Scientist: The target is a HEAT repeat domain-containing protein from Anabaena variabilis: GTEAAIPGLLELLKDSESNVRSSAAFALVRIGTEAAIPGLLELLKDSESNVRSSAAFALGNIGTEAAIPGLLELLKDSESNVRSSAAFALVRIGTEAAIPGLLELLKDSESNVRSSAAFALG
The starting nanobody, numbered sequentially along its chain, is: QVQLQESGGGLVQAGGSLRLSCKASGITVRKYQMTWYRQAPGKERELVALIVLGNLTFTVDSVKGRFTISRDNVQNTVYLEMNNLKPEDTAVYYCNAEEYRSREEYWGQGTQVTVSS

Predicted complex (target, then binder):
């Protein structure tokens, strides 16, 4: 447990280096604090795919409905790891709004994404 | 009845390697988020690595490049391959399974890893 680290981790979500933003998002996954939600929502639109993927996973772990619009957009992301992370996050949140996007992922070029979509719909 | 049984721990010199195993029964590891945690004496339990469906993995920075999580769906087992071990890796390592939708969790009893300097 590193709850004392939460304020520092929240600042690192805005760091100039993408690997730092990604690592901070992942560190906040295990803490699961709602304080991270605003920063993580911004990271869903980050320029770097590892950051978007980590933010999506973290928001799914928290389970916040606030993430649904951003996660739905990430189901169409150019990077397969981001599409998979968004699918799993939406499964954990449990929203019917994801169904059309998940249906499109059944035809995805990447087998891991197709598997994630099938699990999410099942 | 769900059981997660960790094995593969032990005493190793710094720089050495170990492979931890978490064999599951009563659940199918493919359908769960599988996580390795560790707890050093006097410290809180911390996440080390996790794997989800589609073989998507996440690993904490302190062990990135040294530890690898993987899964064998035929053997219903999750592994943590630990290389270049350091004394600060000394801890009890726990396997955790969490169902994606219900969040129902199962824990193993842990396996001790001790890294001597």
């Amino acid at each position: 447990g590193t709850e004392a680290a939460i304020p520092g981790l929240l600042e690192l979500l805005k760091d100039s280096e993408s690997n730092v933003r990604s690592s901070a998002a992942f560190a906040l996954v295990r803490i699961g604090t709602e304080a991270a939600i605003p920063g993580l929502l911004e990271l869903l639109k980050d320029s770097e795919s590892n950051v978007r993927s980590s933010a999506a996973f973290a928001l799914g772990n928290i389970g916040t409905e606030a993430a649904i619009p951003g996660l739905l957009e990430l189901l169409k992301d150019s990077e397969s790891n981001v599409r998979s992370s968004a699918a799993f996050a939406l499964v954990r949140i449990g929203t019917e709004a994801a169904i059309p996007g998940l249906l499109e992922l059944l035809k995805d070029s990447e087998s891991n994404v197709r598997s994630s979509a099938a699990f999410a719909l099942g | 009845q769900v059981q997660l049984q960790e094995s593969g721990g032990g005493l190793v010199q710094a720089g050495g390697s170990l492979r931890l195993s978490c064999k599951a029964s009563g659940i199918t590891v493919r359908k769960y988020q599988m996580t390795w945690y560790r707890q050093a004496p006097g410290k809180e339990r911390e996440l080390v690595a996790l794997i989800v469906l589609g073989n998507l993995t996440f690993t904490v920075d302190s062990v990135k490049g040294r530890f690898t999580i993987s899964r064998d769906n035929v053997q219903n087992t999750v592994y943590l391959e630990m290389n270049n071990l350091k004394p600060e890796d000394t801890a009890v390592y726990y396997c955790n399974a969490e169902e994606y939708r219900s969040r129902e969790e199962y824990w193993g009893q842990g396996t001790q890893v001790t890294v001597s300097s």

Colleague: All structures and outcomes here come from structure prediction, and no binding has been measured.

Scientist: Should T59→Y in CDR2 with R103→L in CDR3 be avoided?

Colleague: Yes, predicted binding drops, so the starting design remains the baseline. Position 59 only grazes target F26 either way. R103 hydrogen-bonds to the backbone of target G60 and N61 and rests against target R92 despite their like charges. Leucine cannot make those bonds, which probably explains the loss, though the mutations aren't tested separately.

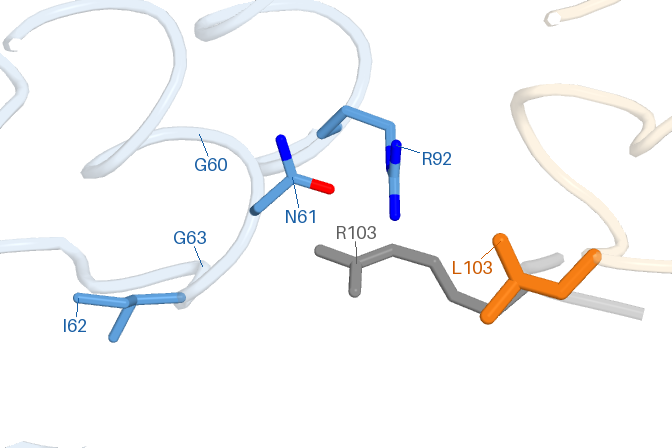
R103→L near target G60, N61 and R92, with old side chains gray, new ones orange and target residues blue. Here and below, any dashes link polar atoms that lie close in one sampled model; the discussion ignores those that don't recur across predictions.

Scientist: What is the net effect of G54→S in CDR2 with R101→G in CDR3?

Colleague: A large predicted loss, with no reliable binding pose. In the baseline, the backbone of G54 hydrogen-bonds to target N112, while R101 lies against target V91 and bonds to the backbone of F119, A120 and G122. Removing that arginine side chain plausibly costs an anchor, but the serine may contribute too.

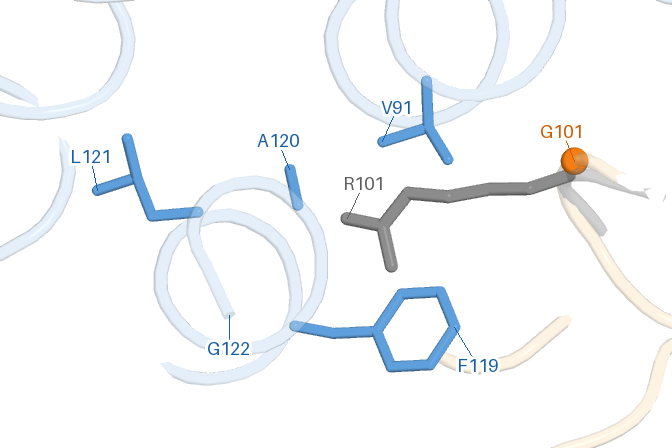
R101→G laid onto the earlier design's pose, near target V91, F119, A120 and G122.

Scientist: Should G54→L alone be considered a gain-of-binding variant?

Colleague: No, it is predicted to lose binding. Glycine's backbone bonds to target N112, but with leucine the complex can't be placed with confidence. A branched hydrophobic group may be a poor match for this polar patch.

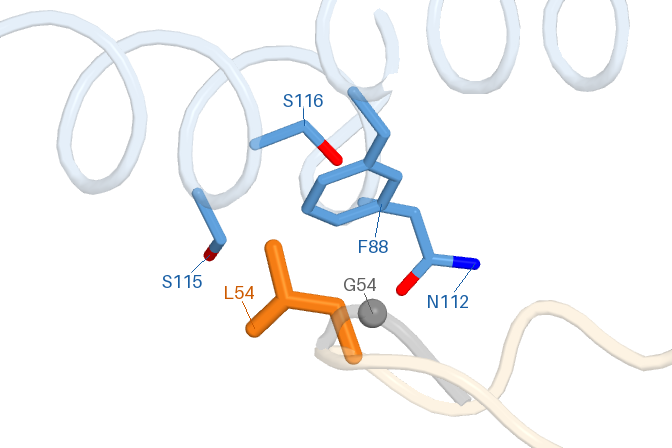
G54→L near target F88, N112, S115 and S116.

Scientist: Do R30→V and K31→R, both in CDR1, impair binding?

Colleague: No, they improve predicted binding, and this variant becomes the baseline. Binder position 30 has no consistent target contact before or after. K31 only brushes target F119, whereas arginine packs against it. That could help, but the credit belongs to the pair.

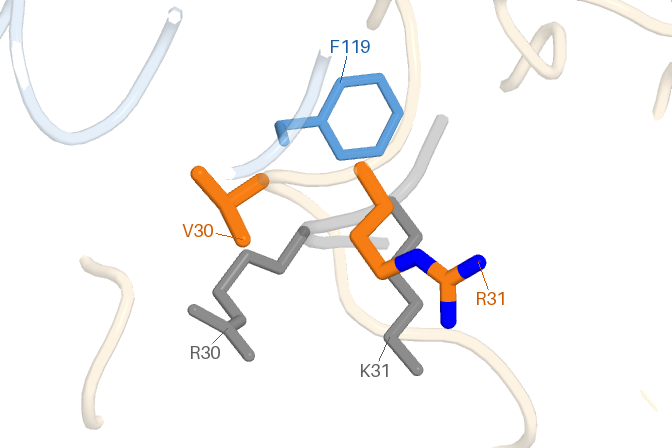
K31→R and R30→V, with target F119.

Scientist: Should R101→I with R103→L be avoided?

Colleague: Yes, predicted binding drops sharply, and no dependable pose emerges. In the baseline, these CDR3 arginines bond to the target backbone, R101 at A120 and G122 and R103 at N61, and they contact target V91 and R92 respectively. Hydrophobic replacements could offer packing, but have no side-chain donors for those bonds.

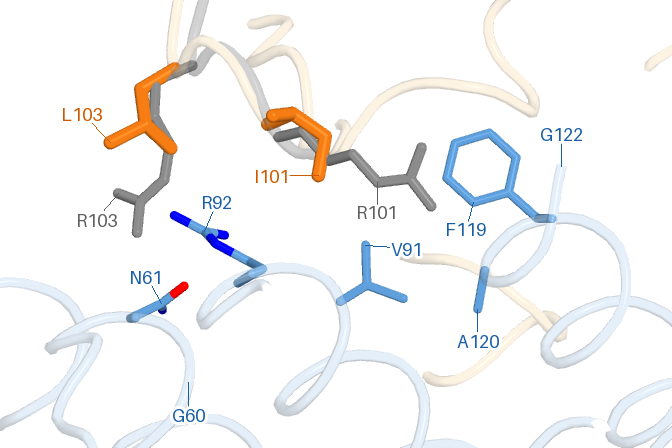
R101→I and R103→L near target G60, N61, V91, R92, A120 and G122.

Scientist: What is the net effect of L56→H in CDR2 with E98→D in CDR3?

Colleague: A large net loss in predicted binding. L56 sits against target N81, S84 and S85, and histidine hydrogen-bonds to the first two. The shorter aspartate keeps the salt bridge to target R92. However, binder F58 loses target S54 and F57, and binder D61 loses its bond to S23. The pair seems to shift the interface at a cost that new contacts don't repay.

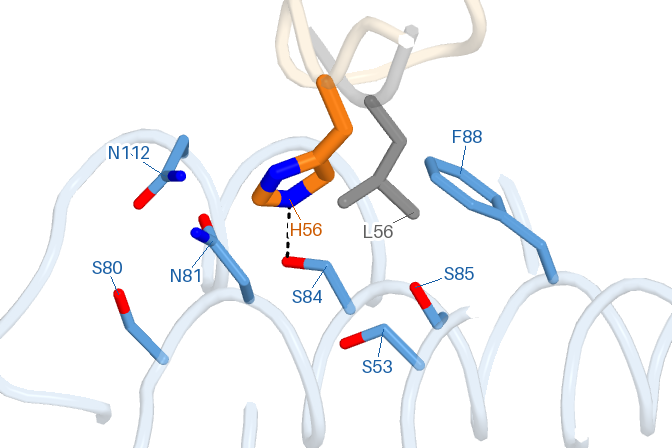
L56→H near target N81, S84, S85 and F88.

Scientist: Should R31→D be considered a gain-of-binding variant?

Colleague: No, predicted binding is about the same, and the baseline keeps arginine. Both side chains pack against target F119, so charge appears to matter little at this CDR1 position.

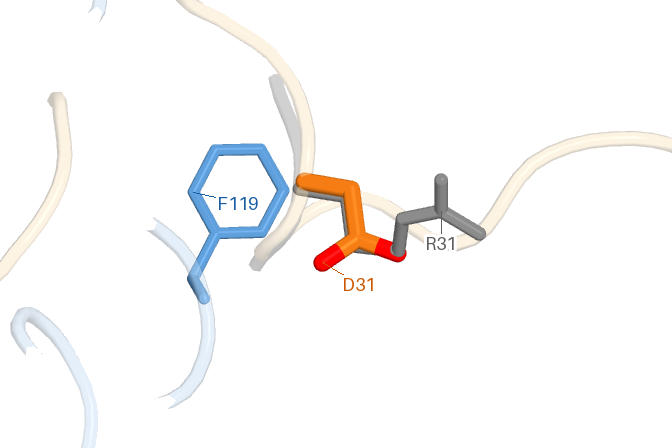
R31→D beside target F119.

Scientist: Does Q33→D in CDR1 impair binding?

Colleague: Yes, predicted binding is severely impaired. Q33 hydrogen-bonds to target R92, so an acid might look attractive, yet the variant has no trustworthy pose. Aspartate may be too short, or costly to bury near the target's aromatic rings.

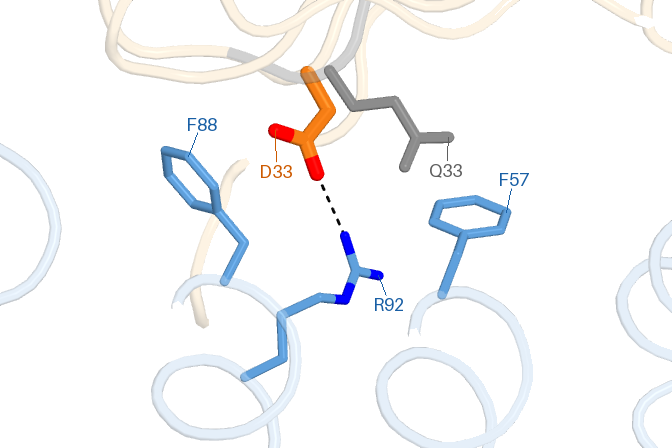
Q33→D near target F57, F88 and R92.

Scientist: Should Y100→W in CDR3 be avoided?

Colleague: Yes, modelled binding falls. Tyrosine packs against target F88 and F119, and tryptophan keeps both while adding R92. Binder Y37 gains a bond to target R30, but binder R101 loses its contact with V91. The larger ring may displace its neighbor.

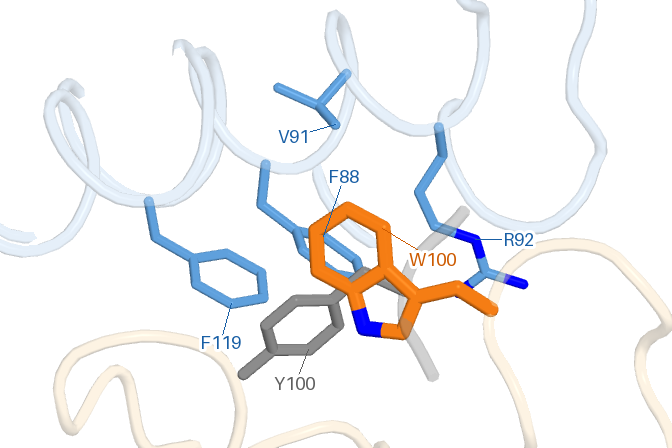
Y100→W among target F88, V91, R92 and F119.

Scientist: What is the net effect of Q33→W with F58→L in CDR2?

Colleague: A net loss in predicted binding. Tryptophan touches target V29, N61, F88 and R92, but gives up glutamine's hydrogen bond to R92. Leucine retains the contacts of F58 with target F26 and F57, while losing S54. Extra packing here and along CDR2 apparently doesn't make up for the lost bond, the lost ring, or both.

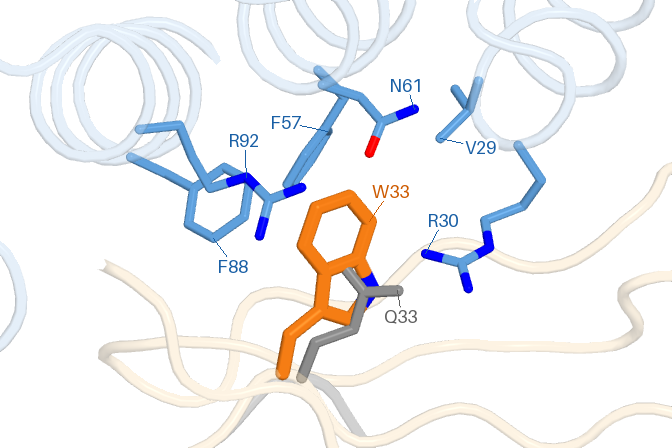
Q33→W near target V29, F57, N61, F88 and R92.

Scientist: Should L50→A in CDR2 be considered a gain-of-binding variant?

Colleague: Yes, it gains binding in the prediction and becomes the baseline. Leucine touches target F26 and F57, alanine only F57. Around it, binder L47 moves from F26 to F57, Q33 gains a hydrogen bond to target N61, and Y37 meets target R30. The smaller side chain seems to let its neighbors settle against the helices.

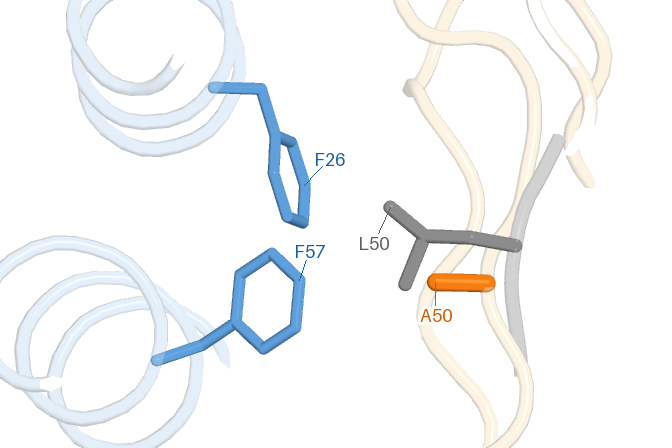
L50→A beside target F26 and F57.

Scientist: Does L53→F in CDR2 impair binding?

Colleague: No, predicted binding improves greatly, making this the new baseline. Leucine packs only against target F119, whereas phenylalanine reaches A87, F88, V91, S116, F119 and A120. The flat ring appears to fill a mostly hydrophobic hollow between two helices.

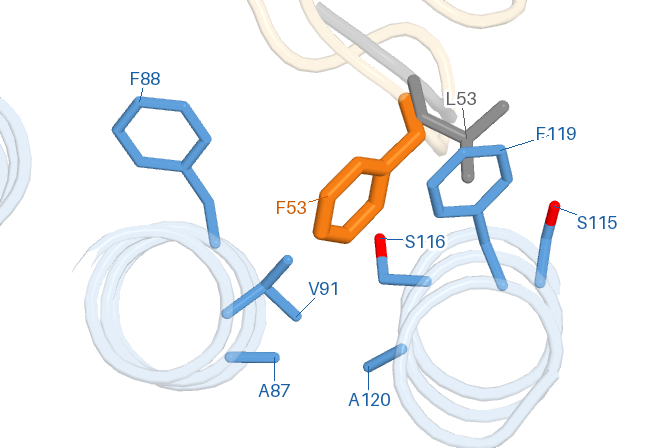
L53→F among target A87, F88, V91, S116, F119 and A120.

Scientist: Should R101→S be avoided?

Colleague: Yes, binding is expected to drop. Arginine lies along target V91 and bonds to the A120 backbone, while serine hardly reaches V91. Binder F53 also loses target A87, and L56 loses N81. This single mutation suggests that position 101 needs both length and a hydrogen-bond donor.

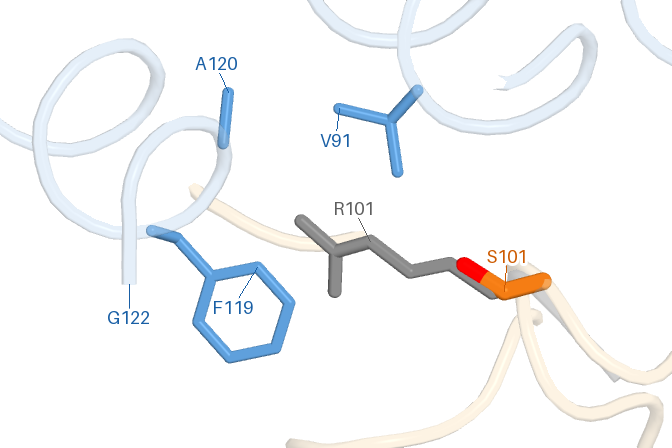
R101→S near target V91, F119, A120 and G122.

Scientist: What is the net effect of A50→I with G54→N?

Colleague: A large predicted loss. Isoleucine regains target F26, and asparagine bonds to target S116, which glycine only skims. But three binder residues lose target contacts: Q33 with F88, L47 with F57, and F53 with A87. Renewed bulk at 50 may undo the fit alanine allows, though asparagine could share the blame.

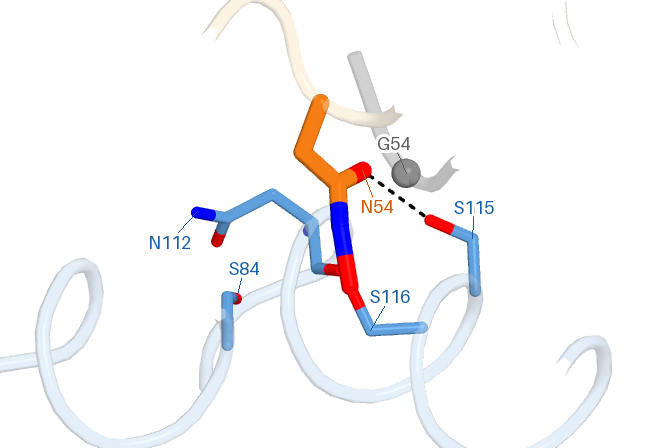
G54→N near target S84, N112, S115 and S116.

Scientist: Should E99→Y in CDR3 be considered a gain-of-binding variant?

Colleague: No, it loses predicted binding. Either residue makes only marginal contact with target R92, but binder R103 loses its bonds to the backbone of target G60 and R92. The effect looks indirect, perhaps through the loop's shape.

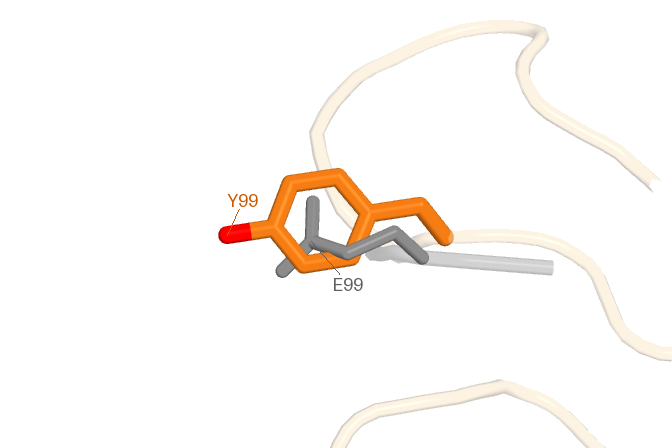
E99→Y, with no target residue close enough to be drawn.

Scientist: Does G54→E impair binding?

Colleague: No, predicted binding is left about intact, and the baseline keeps glycine. Glycine lightly touches target N112, S115 and S116, while glutamate bonds to S115 and packs against F119. Binder Q33 loses target F88, and L56 loses N81 and S85, so gains and losses seem to cancel.

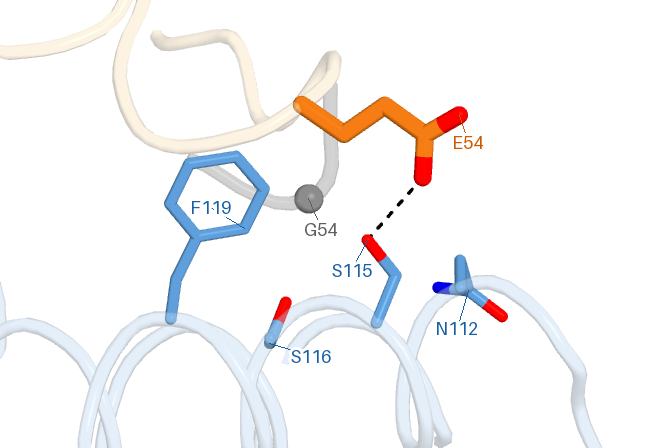
G54→E near target N112, S115, S116 and F119.

Scientist: Which design comes out best overall?

Colleague: The one carrying R30→V, K31→R, L50→A and L53→F. It has a confidently modelled interface and is predicted to bind far better than the start.
Its sequence is: QVQLQESGGGLVQAGGSLRLSCKASGITVVRYQMTWYRQAPGKERELVAAIVFGNLTFTVDSVKGRFTISRDNVQNTVYLEMNNLKPEDTAVYYCNAEEYRSREEYWGQGTQVTVSS

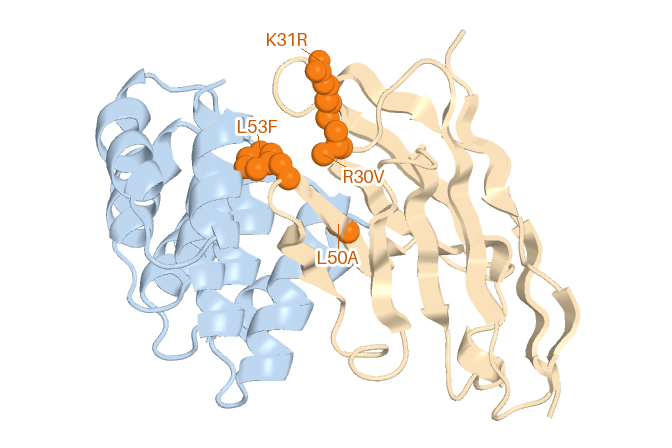
The final complex, with the target pale blue, the binder pale orange and side chains that differ from the start as orange spheres.

Scientist: What does this target want from a binder?

Colleague: The predictions favor close packing over its exposed phenylalanines, F26, F57, F88 and F119. On the binder, that means phenylalanine at 53 to fill the hollow by F88 and F119, tyrosine at 100, and a small residue at 50, with L47, V52, L56, F58 and V60 covering the rest of the surface.

They also favor polar anchors with enough reach: binder Q33 bonding to target N61 and R92, E98 pairing with R92, and arginines at 101 and 103 bonding to the target backbone. Binder position 31 accepts either charge, and nothing tried at 54 beats glycine.

They disfavor shortening or removing those arginines, aspartate at 33, leucine at 54, tyrosine at 99, tryptophan at 100 and probably bulk at 50. Added contacts tend not to pay when they cost neighboring residues their own.